# Antibody substitutions at the surface of a Streptomyces hydrolase

The target is a hydrolase from Streptomyces hawaiiensis: MTGTRHRPAPPPPPEELLPCPCCGHRTLGELWAYEICPVCYWEEDPSQLRHPTSGSGPNHGLSLIEAQADYRRIGAVTEEMRRHVRPPRDDEPLDPGFRPADPGRDPFEQGPAGDPMPDDLTTLYYWRPTYWRRHLAP

The starting antibody Fv, numbered sequentially along each chain: VH: EVQLVESGGGLVQPGGSLRLSCAASGFTIDNYYMHWVRQAPGKGLEWVAVINVVRGIIAYADSVKGRFTISADTSKNTAYLQMNSLRAEDTAVYYCARPKEGKRRFMAYWGQGTLVTVSS VL: DIQMTQSPSSLSASVGDRVTITCRASQDVYFALAWYQQKPGKAPKLLIYSASKLQSGVPSRFSGSGSGTDFTLTISSLQPEDFATYYCQQIHDYPYTFGQGTKVEIK

A model of the two together, with the target as the first chain:
């Protein structure tokens, strides 16, 4: 039995954190697990990303577009949360190409119709080239 | 280690009042969604109420609105359920529960429950 | 309120059987669906969160599937310790309603 020099197994690839749609930083550990972002306190919600002008959902009447504007202005989704949020860490970078939602630019779904979700849920991020509706007119 | 211990259950007459306590350890309740869930004998689970002190969030099931009040004392790390105008249908084991870390949903931690019996 | 219809209300099965329990929401709850196990005299135990994600410490024979309005809990090979009542819960909107439960009895 000759000893074979083993090449160490490569480390598992770093688990890529997922972007918060409000602040754009990669802070979320599980896809669509309804996490609360520690940087801005937005609660992840697929319905409010698909309909970013909607105040319906877990964010207490605040739409995604409104929350994005509040985060840019005060560093949190609401004034009450300012003292509870934190700045993004170095390992929480802005997702490439992140920008505020713009219904004049981005072809968001019209109305609350029950269209099926895409099979690949990472295609819901409107700022990415892989956005499932990118080929459509706004 | 997260632990939740309910107390304050007992026998009470219809129209009476009780205050339940949920003593928390292993975390501070300030910015957690603390829930109450009840179960009548031989019946299913019923969500009752939620509080998050930091966010200023309180919500109730319709069956208890106006009669029950959820509150918390962060200095004692304890949530409370004040139950007034009790009815026979409020007879249940009352659980407090806390969600998974970083969520307001999916009750990963439960106490063992406290029995409330509303009977003449 | 979102109504959760769970079926069947009870079932009997043998050790080793594949068991399937369904849960239907009266409106779209996306992935905001949990499954709990409850044994007599004990607090509920979280099995599945976000419709399909296995909670830490739960055996891999448990799995969840579905989204929107139709959800399934599967036990791939029933064990004697799986005698319990199973509940789904939607956590999309207040009030966070439960299904009525499914009692699983081992033959």
């Amino acid at each position: 039995m000759t000893g074979t020099r083993h090449r160490p197994a490569p480390p598992p690839p770093p688990e890529e954190l997922l972007p918060c749609p409000c602040c754009g930083h990669r802070t979320l550990g599980e896809l669509w697990a309804y996490e609360i972002c520690p940087v801005c306190y937005w609660e992840e919600d697929p319905s409010q990303l698909r309909h970013p002008t909607s105040g319906s959902g877990p964010n207490h009447g605040l739409s995604l577009i409104e929350a994005q504007a509040d985060y840019r202005r005060i560093g949190a989704v609401t004034e009450e949360m300012r003292r509870h949020v934190r700045p993004p860490r170095d390992d929480e970078p802005l997702d490439p190409g992140f920008r505020p939602a713009d219904p004049g630019r981005d072809p968001f779904e019209q109305g609350p119709a029950g269209d099926p979700m895409p099979d690949d849920l990472t295609t819901l991020y409107y700022w990415r080239p892989t956005y499932w509706r990118r080929h459509l007119a706004p | 280690e997260v632990q939740l211990v309910e107390s304050g259950g007992g026998l009470v007459q219809p129209g009476g009042s009780l205050r339940l306590s949920c003593a928390a350890s292993g975390f501070t309740i300030d910015n957690y969604y603390m829930h109450w869930v009840r179960q009548a004998p031989g019946k299913g689970l019923e969500w009752v109420a939620v509080i998050n002190v930091v966010r200023g969030i309180i919500a109730y099931a319709d069956s208890v609105k106006g009669r029950f009040t959820i509150s918390a004392d962060t200095s004692k790390n304890t949530a409370y359920l004040q139950m007034n105008s009790l009815r026979a249908e409020d007879t249940a084991v009352y659980y407090c529960a806390r969600p998974k870390e970083g969520k307001r949903r999916f009750m990963a931690y439960w106490g063992q429950g406290t029995l409330v019996t509303v009977s003449s | 309120d979102i109504q959760m219809t769970q079926s069947p209300s009870s079932l009997s099965a043998s050790v080793g059987d594949r068991v399937t329990i369904t849960c239907r929401a009266s409106q779209d709850v996306y992935f905001a669906l949990a499954w709990y196990q409850q044994k007599p005299g004990k607090a509920p135990k979280l099995l599945i969160y976000s419709a399909s994600k296995l909670q830490s410490g739960v055996p891999s024979r448990f799995s969840g599937s579905g989204s929107g309005t139709d959800f399934t809990l599967t036990i791939s090979s029933l064990q004697p310790e799986d005698f319990a009542t199973y509940y789904c819960q939607q956590i999309h909107d207040y009030p966070y309603t439960f299904g009525q439960g499914t009692k699983v009895e081992i033959k």

All structures and binding effects described here are computed predictions, not laboratory measurements.

## The surface around target Y34

What happens when light-chain S50, which grazes target W32, A33 and Y34, takes the substitution S50W? The variant falls far short of the starting design, the initial template, in silico. No reliable binding pose emerges, perhaps because a broad, rigid ring fits poorly against this target loop.

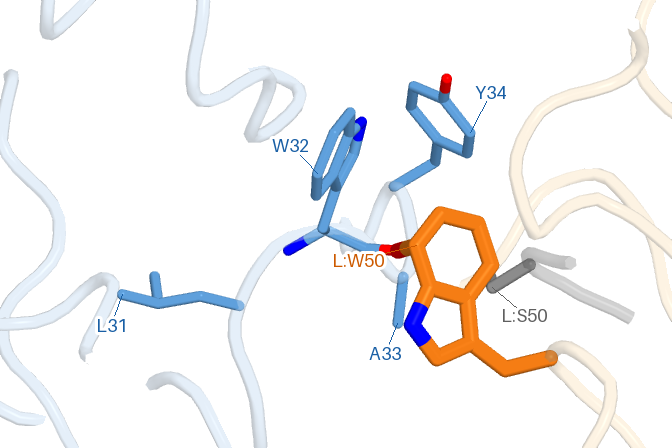
Light-chain S50W beside target W32, A33 and Y34, with the old side chain gray, the new one orange and target residues blue. Each close-up shows one of several predicted models, with close polar atoms joined by dashes; the text follows the consensus of the predictions, so the two can differ.

Light-chain A32 rests against target Y34 and makes a backbone hydrogen bond to it, so how does A32F fare? It greatly underperforms the template in silico. The antibody cannot be placed confidently, suggesting that phenylalanine crowds the space alanine leaves for the tyrosine.

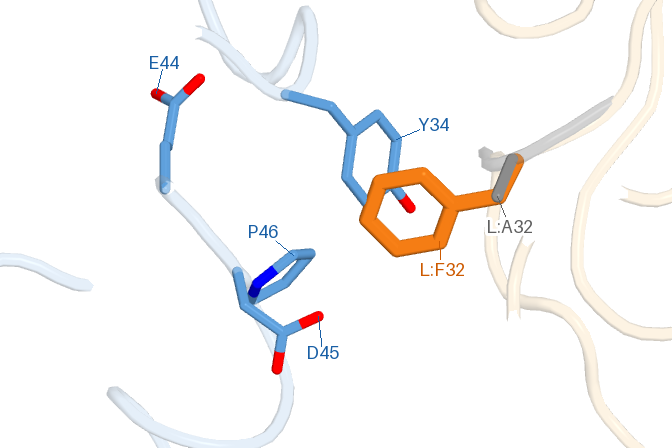
Light-chain A32F, laid onto the template's pose, near target Y34, E44 and P46.

What follows from pairing light-chain F31H and S50V? F31 contacts target Y34, M117 and L121 and makes a backbone hydrogen bond to Y34, while S50 skims the same tyrosine. In silico, the pair underperforms badly. Its pose is uncertain; polar histidine may suit the hydrophobic patch poorly, though valine could also be responsible.

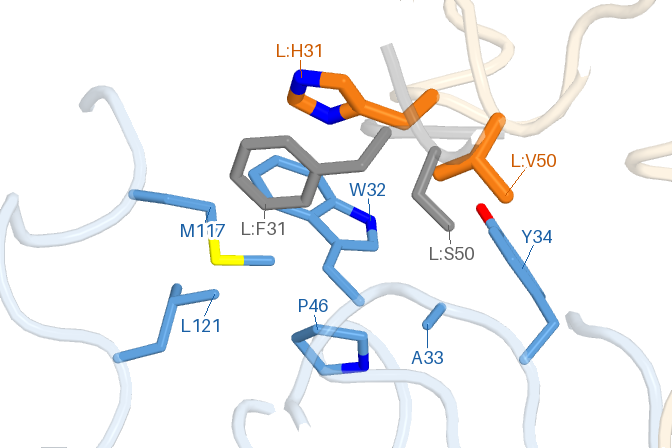
Light-chain F31H and S50V with target W32, Y34, M117 and L121.

How does light-chain F31Y, on that same patch, combine with heavy-chain R104K? R104 forms a salt bridge with target E43 and touches target P58. This variant underperforms the template in silico. The lysine hydrogen-bonds to target H60 and the P58 backbone but lacks the salt bridge, and the tyrosine trades target M117 and L121 for W32. Either loss could matter, as could a broken bridge between heavy-chain K103 and target E30.

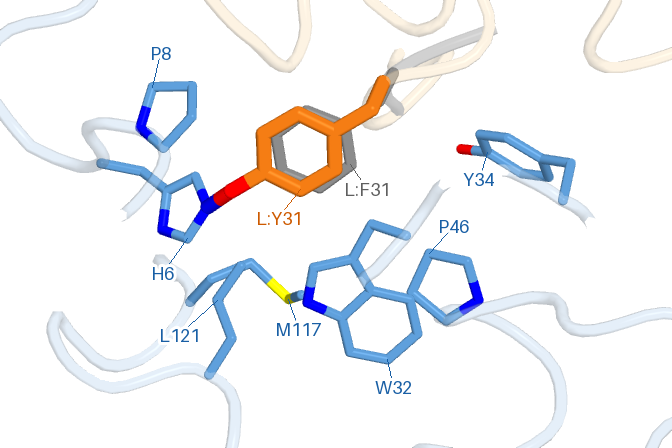
Light-chain F31Y among target W32, Y34, M117 and L121.

What if heavy-chain F106Y joins light-chain A32P, Y49I and K53R? F106 and A32 meet target Y34, Y49 hydrogen-bonds to target E30, and K53 reaches target A33 and the L31 backbone. The combination underperforms by a wide margin in silico, with no dependable pose. Proline has no backbone NH and isoleucine no hydroxyl, so lost hydrogen bonds are one possible cause.

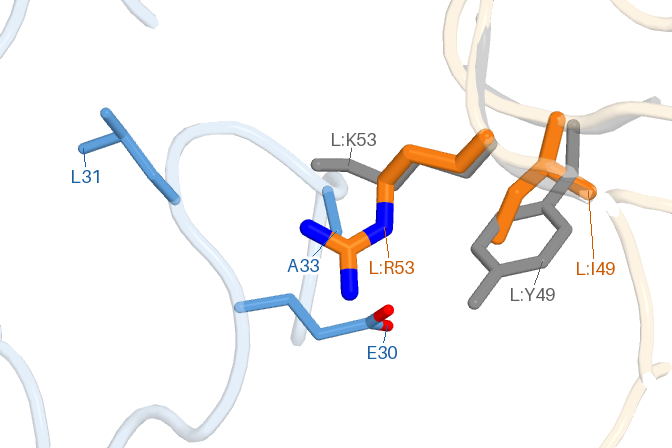
Light-chain K53R and Y49I, laid onto the template's pose, near target E30, L31 and A33.

What do heavy-chain G102M and light-chain Y30N do together? G102 bonds backbone to backbone with target I36, and Y30 lies against target P46, S47 and M117. The variant strongly underperforms in silico and has no settled pose. Losing either glycine's flexibility or tyrosine's broad surface might explain this.

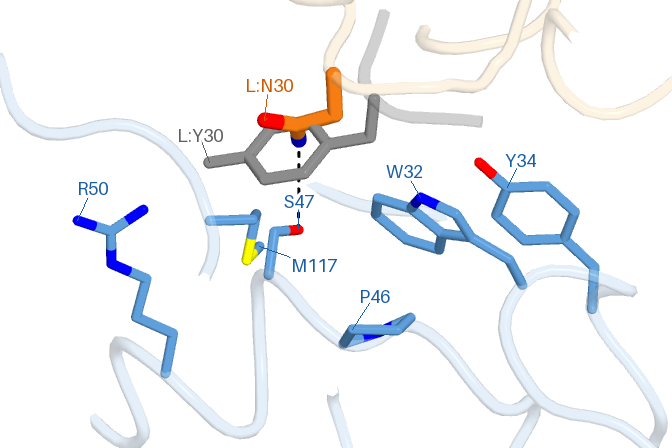
Light-chain Y30N near target P46, S47 and M117.

Heavy-chain F106 presses against target Y34, so what does F106L do alone? In silico it underperforms severely. Leucine only brushes target A33, and light-chain F31 also loses its hold on target Y34. The phenylalanine ring probably helps seat that tyrosine between the antibody chains.

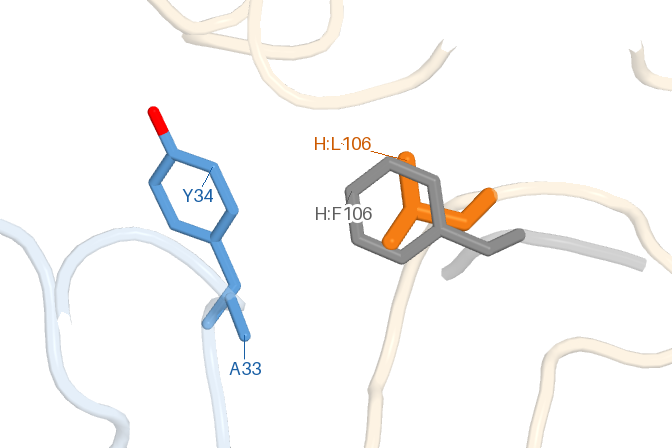
Heavy-chain F106L beside target A33 and Y34.

## The light-chain CDR1 and CDR3 loops

What comes of light-chain Y30H, which changes the ring facing target P46, S47 and M117? The variant underperforms the template in silico. Histidine hydrogen-bonds to target D45 and touches S47 and S56, but leaves P46 and M117, and several heavy-chain contacts disappear. The polar gains apparently do not repay the lost packing.

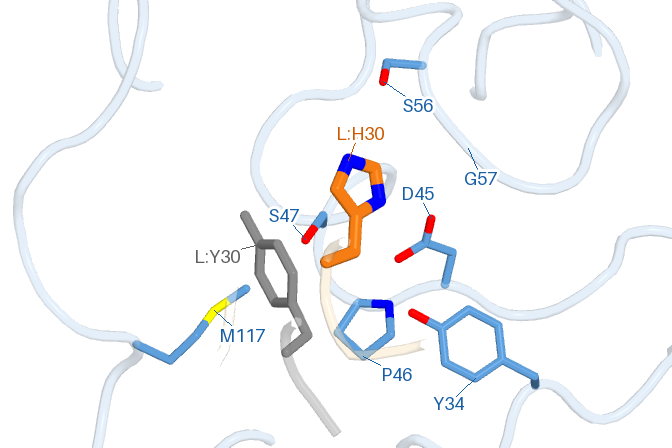
Light-chain Y30H with target D45, P46, S47, S56 and M117.

Light-chain I91 makes no consistent contact with the target, so how does I91T compare? It outperforms the template in silico and is carried forward as the new template. Threonine makes no consistent contact either, so the contacts do not explain the gain.

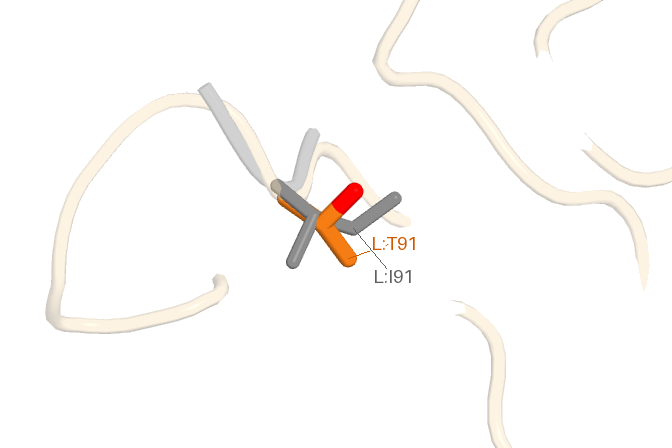
Light-chain I91T, with no target residue close enough to draw.

## Contacts from both chains around target E30, Y34 and E43

What results from heavy-chain N31R and Y33F with light-chain Y49H and S50R? N31 hydrogen-bonds to target Y41, Y33 grazes target I36, Y49 bonds to target E30, and S50 now bonds to the target W32 backbone. Together they underperform greatly in silico. Both arginines keep those bonds and add contacts, and F33 settles against target I36. However, H49 lets go of target E30, and light-chain Y30 leaves target P46 and S47, losses that may outweigh the additions.

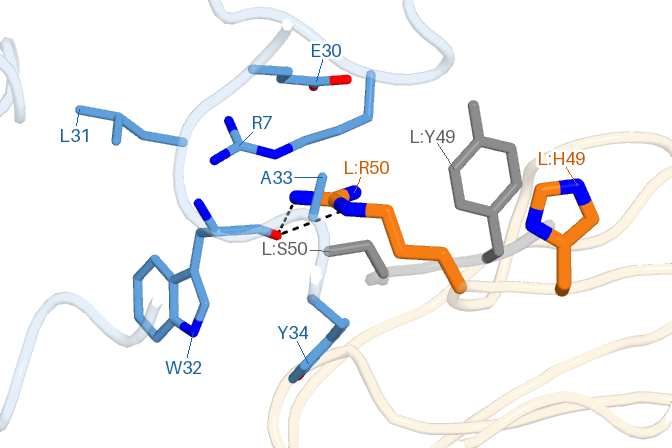
Light-chain S50R and Y49H near target E30, W32, A33 and Y34.

How do heavy-chain I57G and F106W fare alongside light-chain Y30V and S50D? On the target, I57 touches H60, F106 touches Y34, Y30 covers P46 and S47, and S50 bonds to the W32 backbone. The variant underperforms drastically in silico. With no trustworthy pose the cause is unclear, though disturbed aromatic packing is plausible.

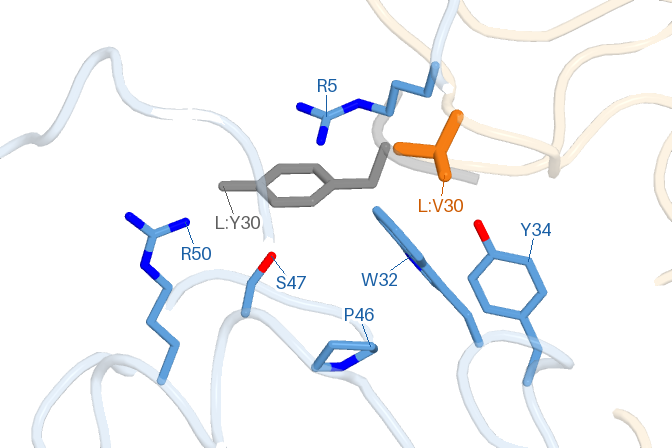
Light-chain Y30V near target Y34, P46 and S47.

Heavy-chain K103 forms a salt bridge with target E30, and light-chain Y49 hydrogen-bonds to it, so what do K103G and Y49M do? They underperform by a large margin in silico. Glycine only skims target Y34 and I36, and methionine finds no lasting contact. Stripping both partners from the carboxylate is the likely cost.

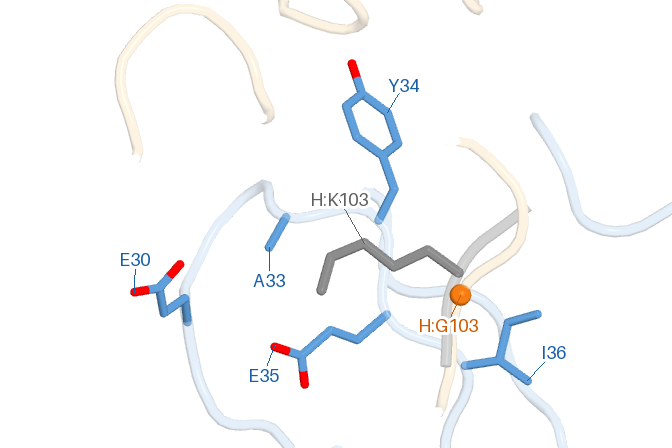
Heavy-chain K103G with target E30, Y34 and I36.

What about heavy-chain Y33R, R104N and R105H with light-chain Y30F? Y33 grazes target I36, both arginines form salt bridges with target E43, and Y30 lies on target P46 and S47. In silico, this set underperforms the template. R33 takes up a bridge to target E43, while N104 and H105 hydrogen-bond to it. F30 keeps its packing and adds target R50 and M117. Reduced positive charge near the glutamate may be responsible.

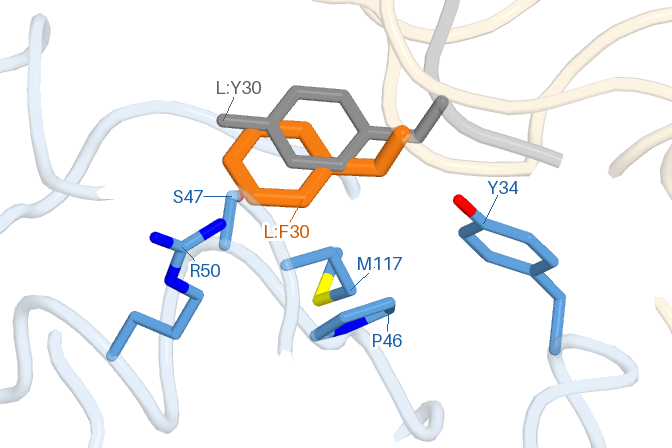
Light-chain Y30F beside target P46, S47, R50 and M117.

## The heavy-chain CDR3 loop beside target E35 and I36

What happens with heavy-chain K103R and light-chain V29I? K103 pairs with target E30 and touches target A33, while V29 only brushes target Y34. The variant outperforms in silico, and both substitutions enter the template. Arginine keeps the bridge, adds another to target E35 and hydrogen-bonds to the target A33 backbone, whereas I29 stays marginal. Arginine's broad charged group probably suits this acidic loop, although neither substitution is tested alone.

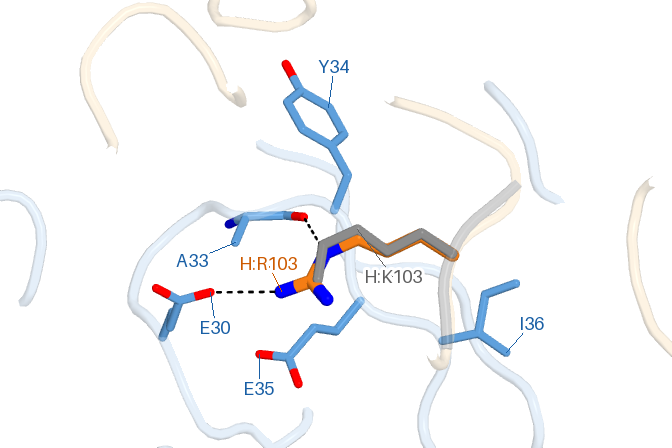
Heavy-chain K103R with target E30, A33 and E35.

Where do heavy-chain R103K and F106R lead when combined with light-chain I29A and S50E? R103 bridges target E30 and E35, F106 meets target Y34, I29 grazes it, and S50 bonds to the target W32 backbone. This variant underperforms sharply in silico and lacks a convincing pose. Earlier templates accommodate K103, so the new charges near target Y34 are likelier causes.

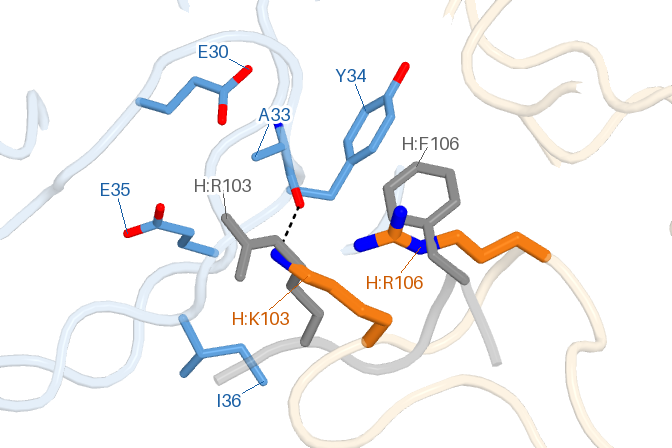
Heavy-chain R103K and F106R near target E30, Y34 and E35.

What is the effect of heavy-chain K100A, E101D, G102S and Y109W? Of the original residues, only G102 consistently contacts the target, through its backbone bond to I36. The set outperforms in silico and becomes the template. S102 merely grazes target I36, and the other three still make no lasting contact. Heavy-chain R103 gives up target E30 and bonds to the I36 backbone, while heavy-chain Y33 gains a hydrogen bond to target E43. The loop may have rearranged favorably, but no single substitution can be credited.

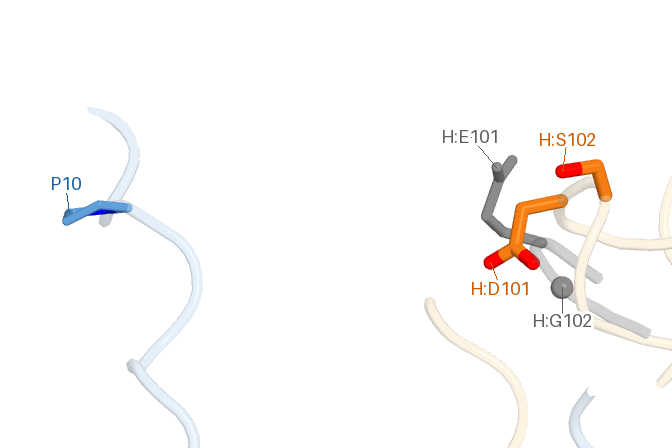
Heavy-chain G102S and E101D with target P10.

How do heavy-chain V54F and R103I compare with this template? V54 rests on target M81 and H84, while R103 bridges target E35, touches P38 and bonds to the T27 and I36 backbones. In silico the pair underperforms heavily, and its placement is unreliable. Isoleucine cannot reproduce arginine's polar side-chain bonds, and phenylalanine may crowd the valine's site.

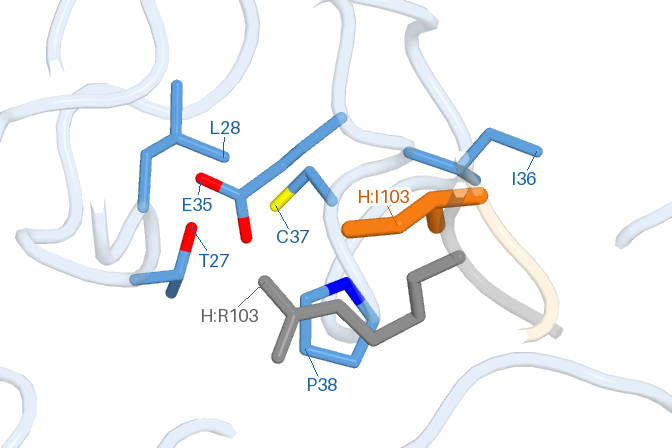
Heavy-chain R103I, laid onto the template's pose, near target T27, E35, I36 and P38.

## The whole interface

The best design carries heavy-chain K100A, E101D, G102S, K103R and Y109W with light-chain V29I and I91T, and far outperforms the start in silico.

Its sequence is: VH: EVQLVESGGGLVQPGGSLRLSCAASGFTIDNYYMHWVRQAPGKGLEWVAVINVVRGIIAYADSVKGRFTISADTSKNTAYLQMNSLRAEDTAVYYCARPADSRRRFMAWWGQGTLVTVSS VL: DIQMTQSPSSLSASVGDRVTITCRASQDIYFALAWYQQKPGKAPKLLIYSASKLQSGVPSRFSGSGSGTDFTLTISSLQPEDFATYYCQQTHDYPYTFGQGTKVEIK

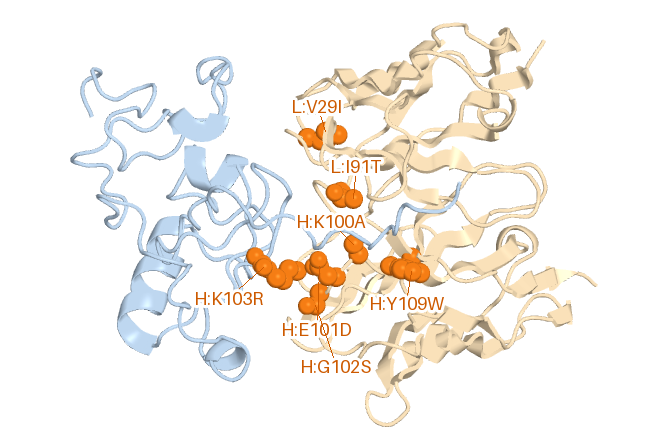
The final complex, with the target pale blue, the antibody pale orange and side chains that differ from the start as orange spheres.

What does this target want from a binder? In the confidently predicted final interface, target Y34 sits among heavy-chain F106 and R105 and light-chain F31 and A32. The predictions favor phenylalanine at heavy-chain 106, small residues at light-chain 32 and 50, and tyrosine at light-chain 30 against target P46, S47 and M117. Light-chain F31 extends the hydrophobic contact to target L121.

They also favor positive charges and hydrogen-bond donors facing the target's glutamates. Heavy-chain R103 and R104 pair with target E35, and R104 also with target E30, which light-chain Y49 hydrogen-bonds. Heavy-chain R55, R105 and Y33 engage target E43. Positions without direct contact can matter too, as light-chain I91T shows.

The predictions disfavor bulky rings at light-chain 32 and 50, leucine at heavy-chain 106 and histidine at light-chain 30. Removing positive charge from heavy-chain 103 to 105 also looks unfavorable, though that evidence comes only from combined substitutions.